Mutational analysis of a nanobody designed against a Stentor coeruleus KOW domain-containing protein

The target is a KOW domain-containing protein from Stentor coeruleus, or possibly one domain of it, with the sequence: MMSSHLSKDLKDKHGVRAMPIRRGDEVIVVRGQNKSHAGKVIAVYRKRFCIHIERYTKEKSNGQTVPVPVHTSNVFITKLKMTEDRKNLIERKAQNRRDKGKWAKKDIAGVD

The starting binder is a nanobody (VHH) with the sequence: EVQLVESGGGLVQPGGSLRLSCAASDYLSNFIFLGWYRQAPGKGREFVAAIILEDIISYADSVKGRFTISRDNSKNTVYLQMNSLRAEDTAVYYCAAIGKSNINKKYWGQGTQVTVSS

Predicted complex (target, then binder):
């Protein structure tokens, strides 16, 4: 549910398009007002579909520094934090995508 | 370690065109962000355009339809084609990049002056 698209390098390497985002992943913001920030994910908020990114803050009018919330649809993952369970998830998603790819190519060839 | 060198700035009349170049000291495929910012006198540095993850192109609203960002991988160079220039486009234009290996470091060029005046 809380998934973000992978960079092209990661898609090619792992055979998946998107992964559930986690703390420790590296991301870059590609949409919205802050399209140049890249950094490590330091917090994930499932209810609001947003994350906080390392060193990505704004200064309020009162001088207070607060994290900028970023919606997961506005970022791409550029490096995955790898754990055993994450490696297993990648393998399962990659296998499912390969299986869909075989049937999608068959379906395209069967369409007039 | 990464060097970015801008060129192509100059003086032009309103409605004119300029093409900026940014030569990088590394392969463009080693960057996740390649873009342009500008800074007018007395103002902060503002985003102009970028190529993100090689194929995502973004523009500031103020330049959409007038500016085009592109790149030539064989020359390790990013371009900004600026058409229909206005006085408000007068600024120092900076090339910026973020590498794959250290996403916390943003590299900047020295800047090239663009002046639009009649």
């Amino acid at each position: 549910m809380m998934s973000s698209h992978l960079s092209k390098d990661l898609k090619d390497k792992h055979g998946v398009r998107a992964m559930p985002i986690r703390r420790g992943d590296e991301v870059i913001v590609v949409r919205g007002q802050n399209k140049s920030h890249a950094g490590k994910v330091i917090a994930v908020y499932r209810k609001r579909f947003c994350i906080h990114i390392e060193r990505y803050t704004k200064e309020k009018s009162n001088g207070q520094t607060v994290p900028v919330p970023v919606h997961t649809s506005n970022v791409f993952i550029t490096k995955l934090k790898m754990t055993e369970d994450r490696k297993n998830l990648i393998e399962r998603k990659a296998q499912n995508r390969r299986d869909k790819g075989k049937w999608a190519k068959k379906d395209i060839a069967g369409v007039d | 370690e990464v060097q970015l060198v801008e060129s192509g700035g100059g003086l032009v009349q309103p409605g004119g065109s300029l093409r900026l170049s940014c030569a990088a000291s590394d392969y463009l495929s080693n960057f996740i962000f390649l873009g342009w910012y500008r800074q007018a006198p007395g103002k902060g540095r503002e985003f102009v355009a970028a190529i993100i993850l090689e194929d995502i192109i973004s523009y500031a609203d103020s330049v959409k339809g007038r500016f085009t960002i592109s790149r030539d991988n064989s020359k390790n160079t990013v371009y900004l084609q600026m058409n229909s220039l206005r006085a408000e486009d007068t600024a120092v234009y900076y090339c910026a990049a973020i590498g794959k290996s250290n996403i916390n470091k943003k590299y900047w060029g020295q800047g090239t002056q663009v002046t639009v005046s009649s």

Numbering runs sequentially along each chain and follows no antibody scheme. The target site combines nonpolar residues (Ile28, Val30, Ala38 and Phe76) with the polar Ser7 and Ser36 and several charges, including Lys8, Asp9, Glu26, Arg31 and Lys35. Initially, the binder's CDR1 rests on target Ile28 and Ser36, CDR2 covers Ile28, Val30 and Phe76, and CDR3 reaches Asp9, Glu26 and Ala38. Binder framework residues Tyr37 and Phe47 meet target Ser36 and Lys35, respectively.

All structures and binding effects described here are computed, and none is measured. Each trial adds mutations to the best design so far, the incumbent, and is compared with it.

1. I56F + K106R ranks about level with the starting design, which remains the incumbent. In CDR2, Phe56 lies against target Val30 and Phe76 as isoleucine does. In CDR3, Arg106 only grazes target Ser36, to which lysine forms a hydrogen bond. The mutations may each be neutral, or their effects may cancel.

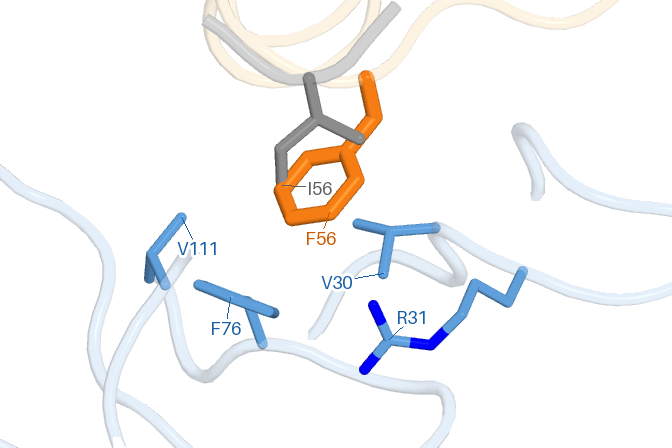
I56F beside target Val30, Arg31 and Phe76, with the old side chain in gray, the new one in orange and target residues in blue. The close-ups each come from a single predicted structure, whose polar contacts are dashed; some don't hold up in repeat predictions, and the text doesn't count them.

2. L53D + Y59K outperforms the starting design in silico and becomes the incumbent. In CDR2, Leu53 contacts target Ser7, Ile28 and Phe76, whereas Asp53 sits against Ser7 and Lys8 and hydrogen-bonds to the Lys8 backbone. Binder Asp55 gains a salt bridge to that lysine, although binder Glu54 nears the like-charged target Asp9 and binder Ile98 leaves target Ala38. Lys59 makes no lasting contact and Tyr59 hardly any, so the new polar bonds are the likelier cause.

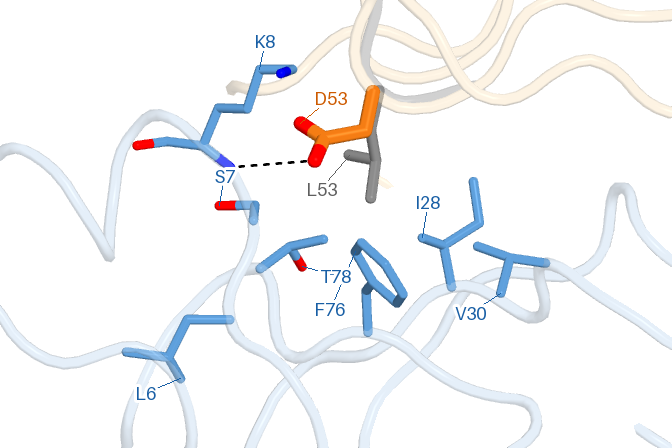
L53D with target Ser7, Lys8, Ile28 and Phe76.

3. F33S + I56F gives a better predicted binder, and both mutations are carried forward. In CDR1, a ring lying on target Ile28 and Ser36 gives way to a small hydroxyl group that hydrogen-bonds to Ser36. Phe56 adds target Arg31 to its contacts with Val30 and Phe76. Binder Ile52 also reaches target Ser36, Asp53 reaches target Phe76, and Ser58 bonds to the target Val30 backbone. Removing bulk at position 33 may let CDR2 settle closer, but the two contributions are not separated.

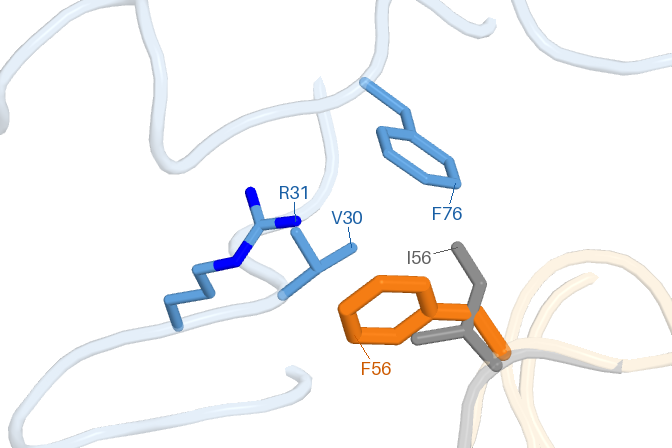
I56F with target Val30, Arg31 and Phe76.

4. N104R has a roughly neutral predicted effect and is not kept. Asn104 in CDR3 hydrogen-bonds to target Arg55. Arginine trades that bond for a salt bridge to target Glu54, while lying near the positive target residues Lys40 and Arg55. Attraction and repulsion plausibly offset each other, amid several contact changes elsewhere.

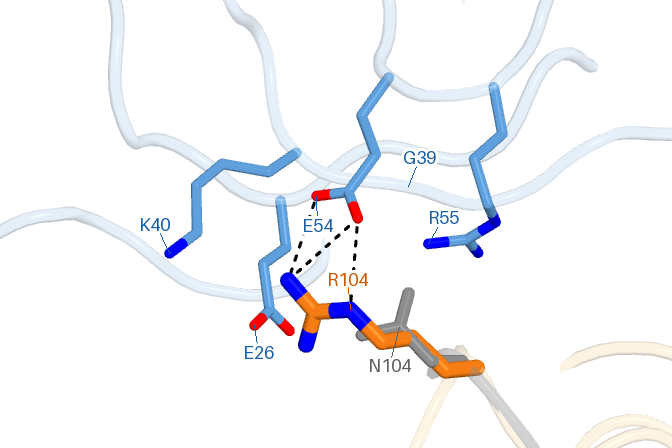
N104R among target Lys40, Glu54 and Arg55.

5. S33D + K59S ranks far lower than the incumbent. No reliable pose emerges, so the fate of the hydrogen bonds from Ser33 to target Ser36 and from the Lys59 backbone to target Lys35 is unknown. One possible cause is the cost of burying a carboxylate near the nonpolar target Ile28.

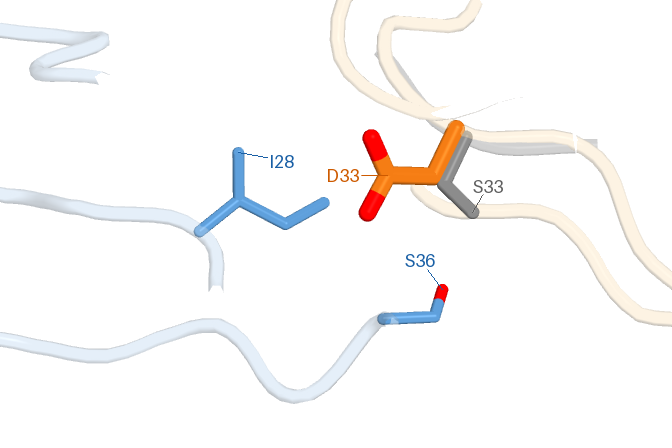
S33D laid onto the earlier design's pose, with target Ile28 and Ser36.

6. K100R + I103L is predicted to impair binding and is set aside. Both CDR3 positions keep their partners: Arg100 forms the salt bridge to target Asp9, and Leu103 lies on target Glu26 and Ala38. The binder acid near target Asp9 is now Asp53 instead of Glu54. These similar contacts do not readily explain the decline.

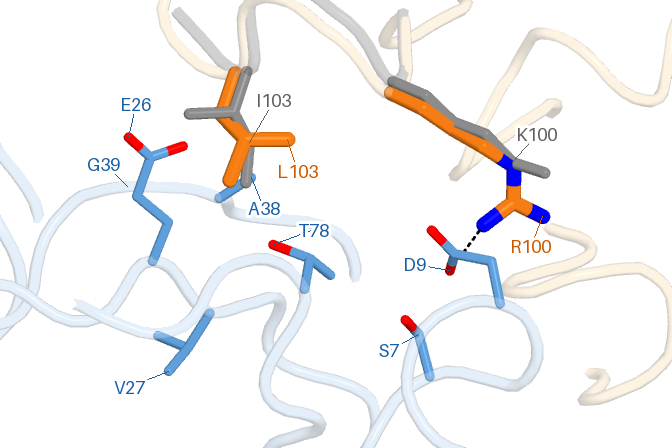
K100R + I103L with target Asp9, Glu26 and Ala38.

7. For D55G + I98L the predicted effect is negative, and the incumbent stands. Glycine removes the CDR2 salt bridge to target Lys8. In CDR3, Ile98 rests on target Ala38, while leucine merely brushes Ile28, Ser36 and Ala38. Looser packing, the missing charge or a more flexible loop could each contribute.

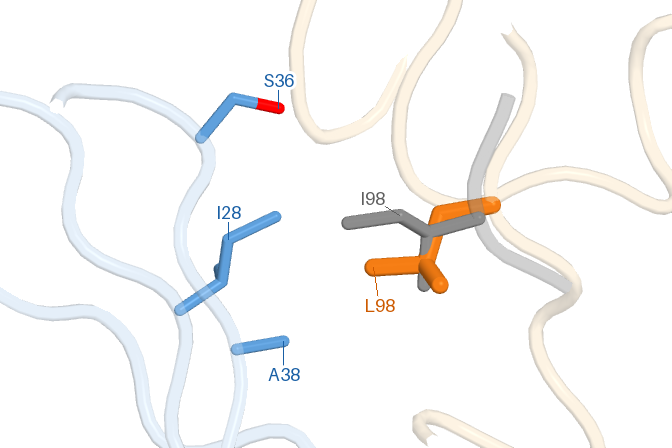
I98L with target Ile28, Ser36 and Ala38.

8. I52T + I103V underperforms by a wide margin in silico. In the incumbent, Ile52 of CDR2 touches target Ile28, Val30 and Ser36, and Ile103 touches target Glu26 and Ala38. The variant cannot be placed with confidence. Both side chains shrink and one becomes polar, which suggests a loss of hydrophobic coverage at one or both sites.

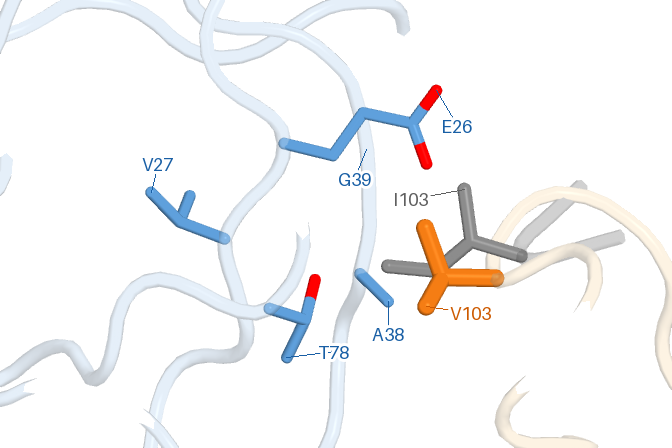
I103V with target Glu26, Ala38 and Gly39.

9. S58A is predicted to improve binding and joins the incumbent. This CDR2 residue stays against target Lys35 but gives up its hydrogen bond to the target Val30 backbone. The gain belongs to this mutation alone, although no new contact accounts for it. Perhaps the bond does not repay the cost of stripping water from the serine hydroxyl.

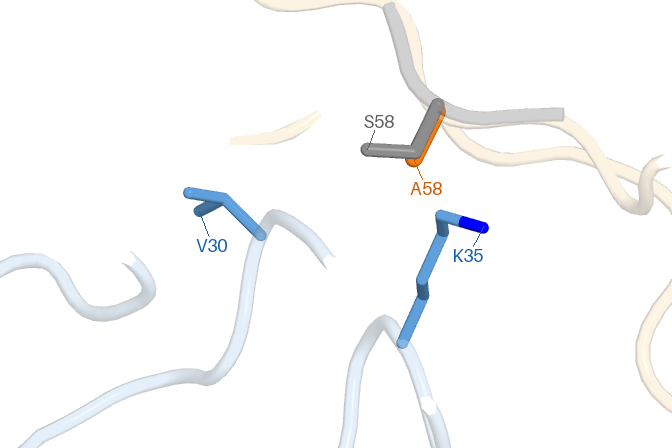
S58A with target Val30 and Lys35.

10. D53E + F56Y yields a much poorer predicted binder. Glu53 still touches target Ser7, but loses Phe76 and Lys8, including the backbone hydrogen bond, and approaches the negative Asp9. The salt bridge from binder Asp55 to target Lys8 also disappears. Tyr56 stays on target Val30 and Phe76 and hydrogen-bonds to Arg31. The contacts point more to the longer acid at position 53, without clearing the tyrosine.

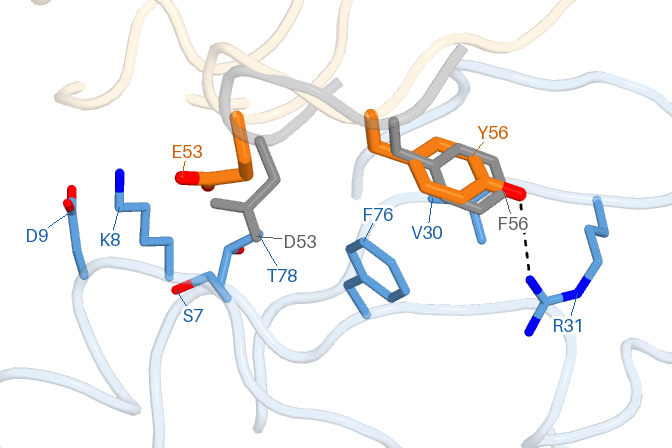
D53E + F56Y with target Ser7, Lys8, Asp9, Val30, Arg31 and Phe76.

11. With A58L + K59D, the design ranks far lower. Leu58 meets target Arg31 in place of Lys35, and Asp59 has no stable partner where lysine skims target Lys35. Binder Ser33 and Ile52 both lose target Ser36, as might happen if the bulkier leucine pushed the binder out of position.

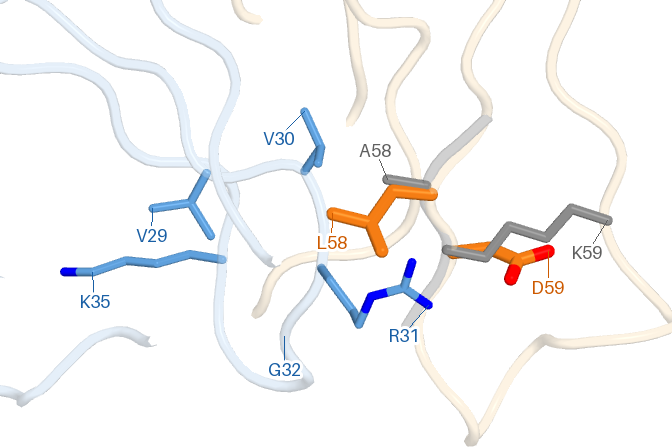
A58L + K59D with target Val30, Arg31 and Lys35.

12. D55T leaves predicted binding about the same, and Asp55 is retained. Threonine loses the salt bridge to target Lys8 and forms no steady contact in its place. That bridge therefore appears dispensable, which shifts suspicion in trial 7 toward Leu98 or the flexibility of glycine.

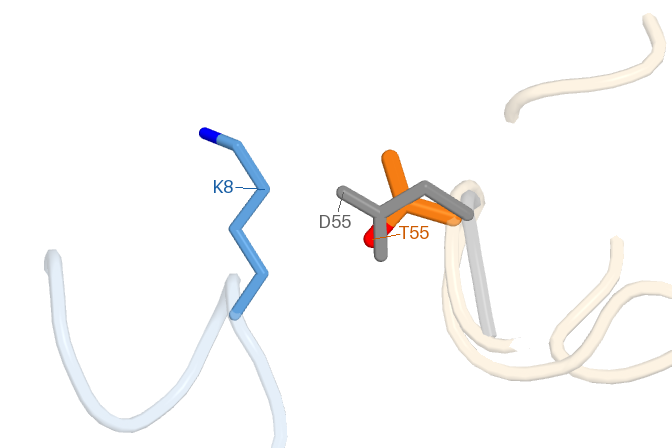
D55T with target Lys8.

13. I98Y underperforms the incumbent in silico. Tyrosine keeps the contact with target Ala38 and adds His37, while binder Asn104 comes to lie against target Arg55. The added contacts do not explain the loss. Taken with trial 7, the result suggests that the compact, branched shape of isoleucine suits this position.

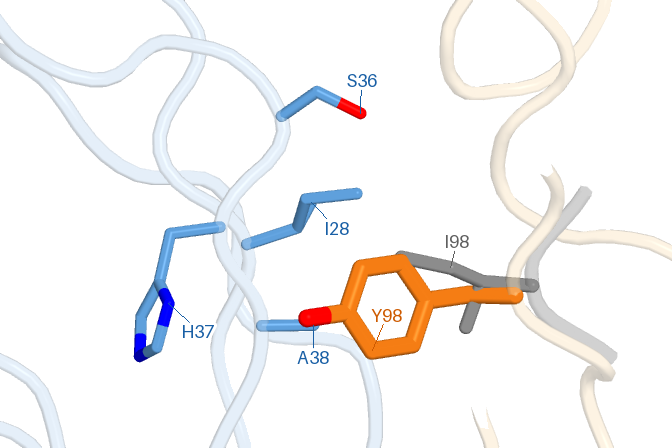
I98Y with target Ser36, His37 and Ala38.

14. The predicted effect of D53T + F56S is negative. Thr53 keeps target Ser7 and Phe76 but loses Lys8 and the bond to its backbone. Ser56 reaches only target Phe76, giving up Val30 and Arg31. Binder Asp55 moves its salt bridge from target Lys8 to Lys11. Either the lost hydrogen bond or the reduced nonpolar surface could be responsible.

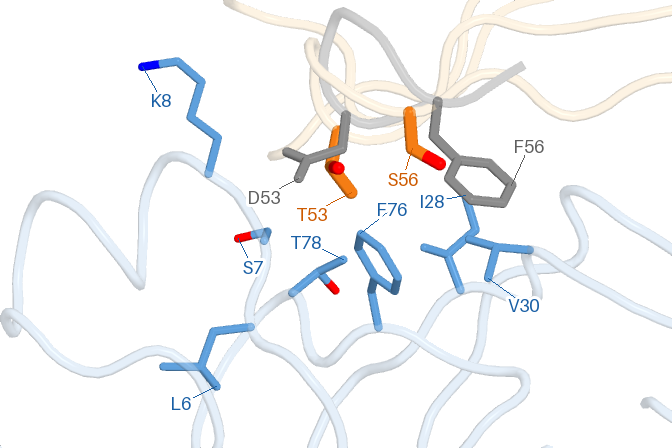
D53T + F56S with target Ser7, Lys8, Val30 and Phe76.

15. A50Y + I103N is predicted to impair binding severely. Ala50 in CDR2 scarcely reaches target Ser36, whereas tyrosine presses on Lys35 and Ser36 and bonds to the Lys35 backbone. Asn103 loses target Ala38 and only grazes Glu26, and binder Asn104 picks up both partners. Crowding at position 50 and lost hydrophobic contact at position 103 are both plausible causes.

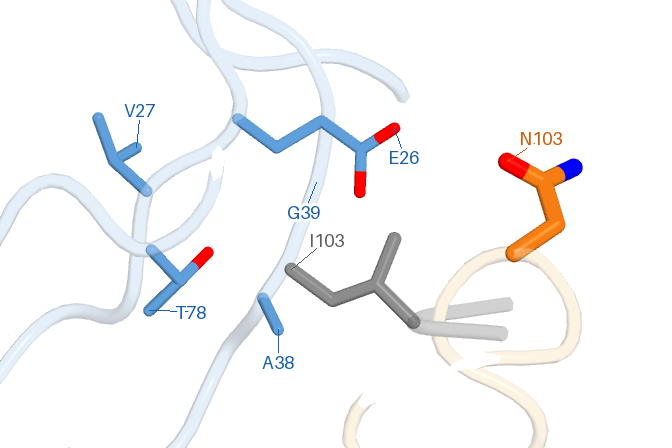
I103N with target Glu26, Ala38 and Gly39.

16. K59D alone ranks alongside the incumbent and is not adopted. A marginal contact with target Lys35 becomes a backbone hydrogen bond, and reversing the side-chain charge appears to matter little. By comparison, the large loss in trial 11 can be traced to A58L, at least in the presence of Asp59.

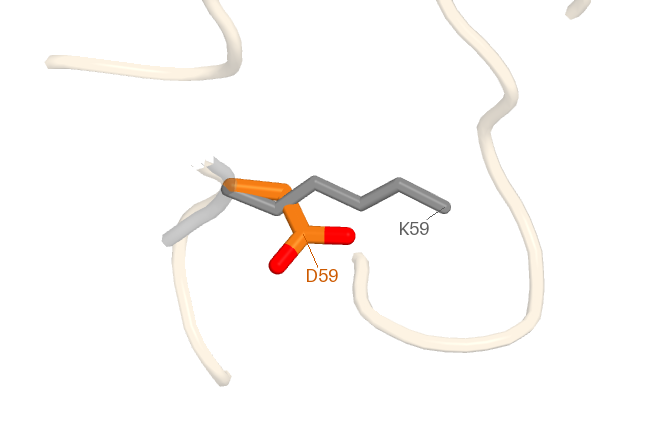
K59D, with no target residue close enough to be drawn.

17. F56L + K100E makes a far poorer predicted binder. Leu56 holds target Val30 and Phe76 but no longer reaches Arg31. Glu100 replaces the salt bridge to target Asp9 with two neighbouring negative charges. Repulsion is a likely contributor, though its share cannot be separated from that of the missing ring.

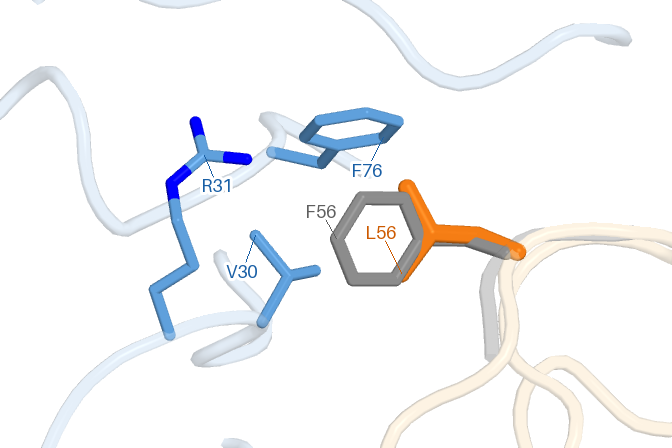
F56L with target Val30, Arg31 and Phe76.

18. S33F + K59Y, which restores two starting residues, ranks lower. Phe33 again covers target Ile28 and Ser36 in place of the serine hydrogen bond. Binder Tyr37 regains its bond to target Ser36, while binder Ile52 loses contact with it. Tyr59, like lysine, only skims target Lys35. Since position 59 tolerates a charge reversal, the decline probably stems from position 33.

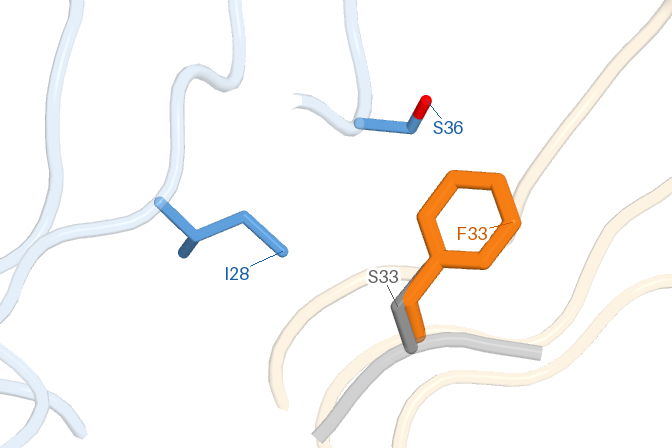
S33F with target Ile28 and Ser36.

19. S33D + F56W has a strongly negative predicted effect. The pose is too uncertain to show what replaces the Ser33 bond to target Ser36 or the Phe56 contacts with target Val30, Arg31 and Phe76. The resemblance to trial 5 implicates the shared Asp33, although tryptophan may also be too large.

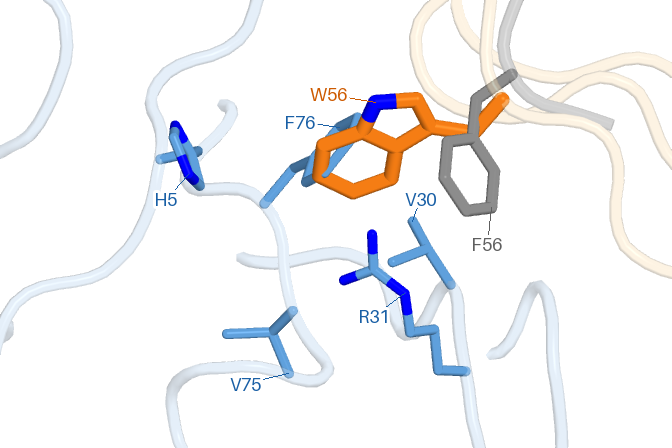
F56W laid onto the earlier design's pose, with target Val30, Arg31 and Phe76.

The best design overall is the incumbent from trial 9, which carries F33S + L53D + I56F + S58A + Y59K. It ranks far higher than the starting design in silico, and its interface is predicted with confidence.

Its sequence is: EVQLVESGGGLVQPGGSLRLSCAASDYLSNFISLGWYRQAPGKGREFVAAIIDEDFIAKADSVKGRFTISRDNSKNTVYLQMNSLRAEDTAVYYCAAIGKSNINKKYWGQGTQVTVSS

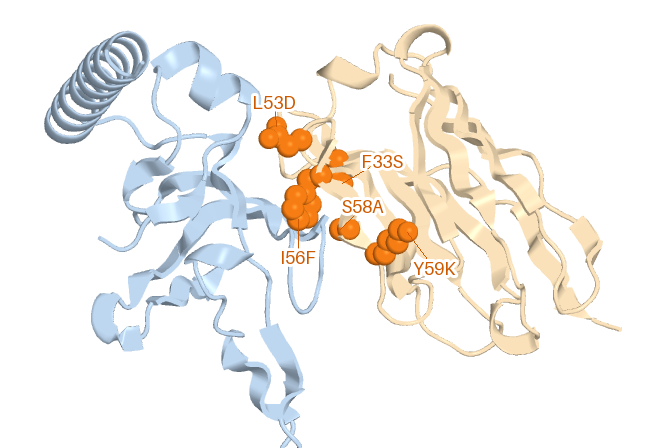
The final complex, with the target in pale blue, the binder in pale orange and side chains that differ from the start as orange spheres.

The predictions favor a binder that covers the target's nonpolar surface with closely fitting hydrophobic side chains. Binder Ile32 and Ile52 lie on target Ile28, Phe56 spans target Val30, Arg31 and Phe76, and Ile98 and Ile103 share target Ala38. Short polar side chains complete the fit, with binder Ser33 bonding to target Ser36 and binder Asp53 to the backbone of target Lys8. The predictions also favor a small nonpolar residue at binder position 58, beside target Lys35, and keeping Lys100 opposite target Asp9. Binder positions 55, 59 and 104 each tolerate the single substitution tested there.

The predictions disfavor an acid or an aromatic ring at binder position 33, added bulk at 58 or 98, a longer acid at 53 and a negative charge at 100. They also disfavor smaller or more polar replacements at 52, 56 and 103. Of these preferences, only those at 58 and 98 are isolated by single changes, and the rest are inferred from paired mutations. On this target, side-chain size and fit appear to guide predicted binding more reliably than the addition of a hydrogen bond or salt bridge.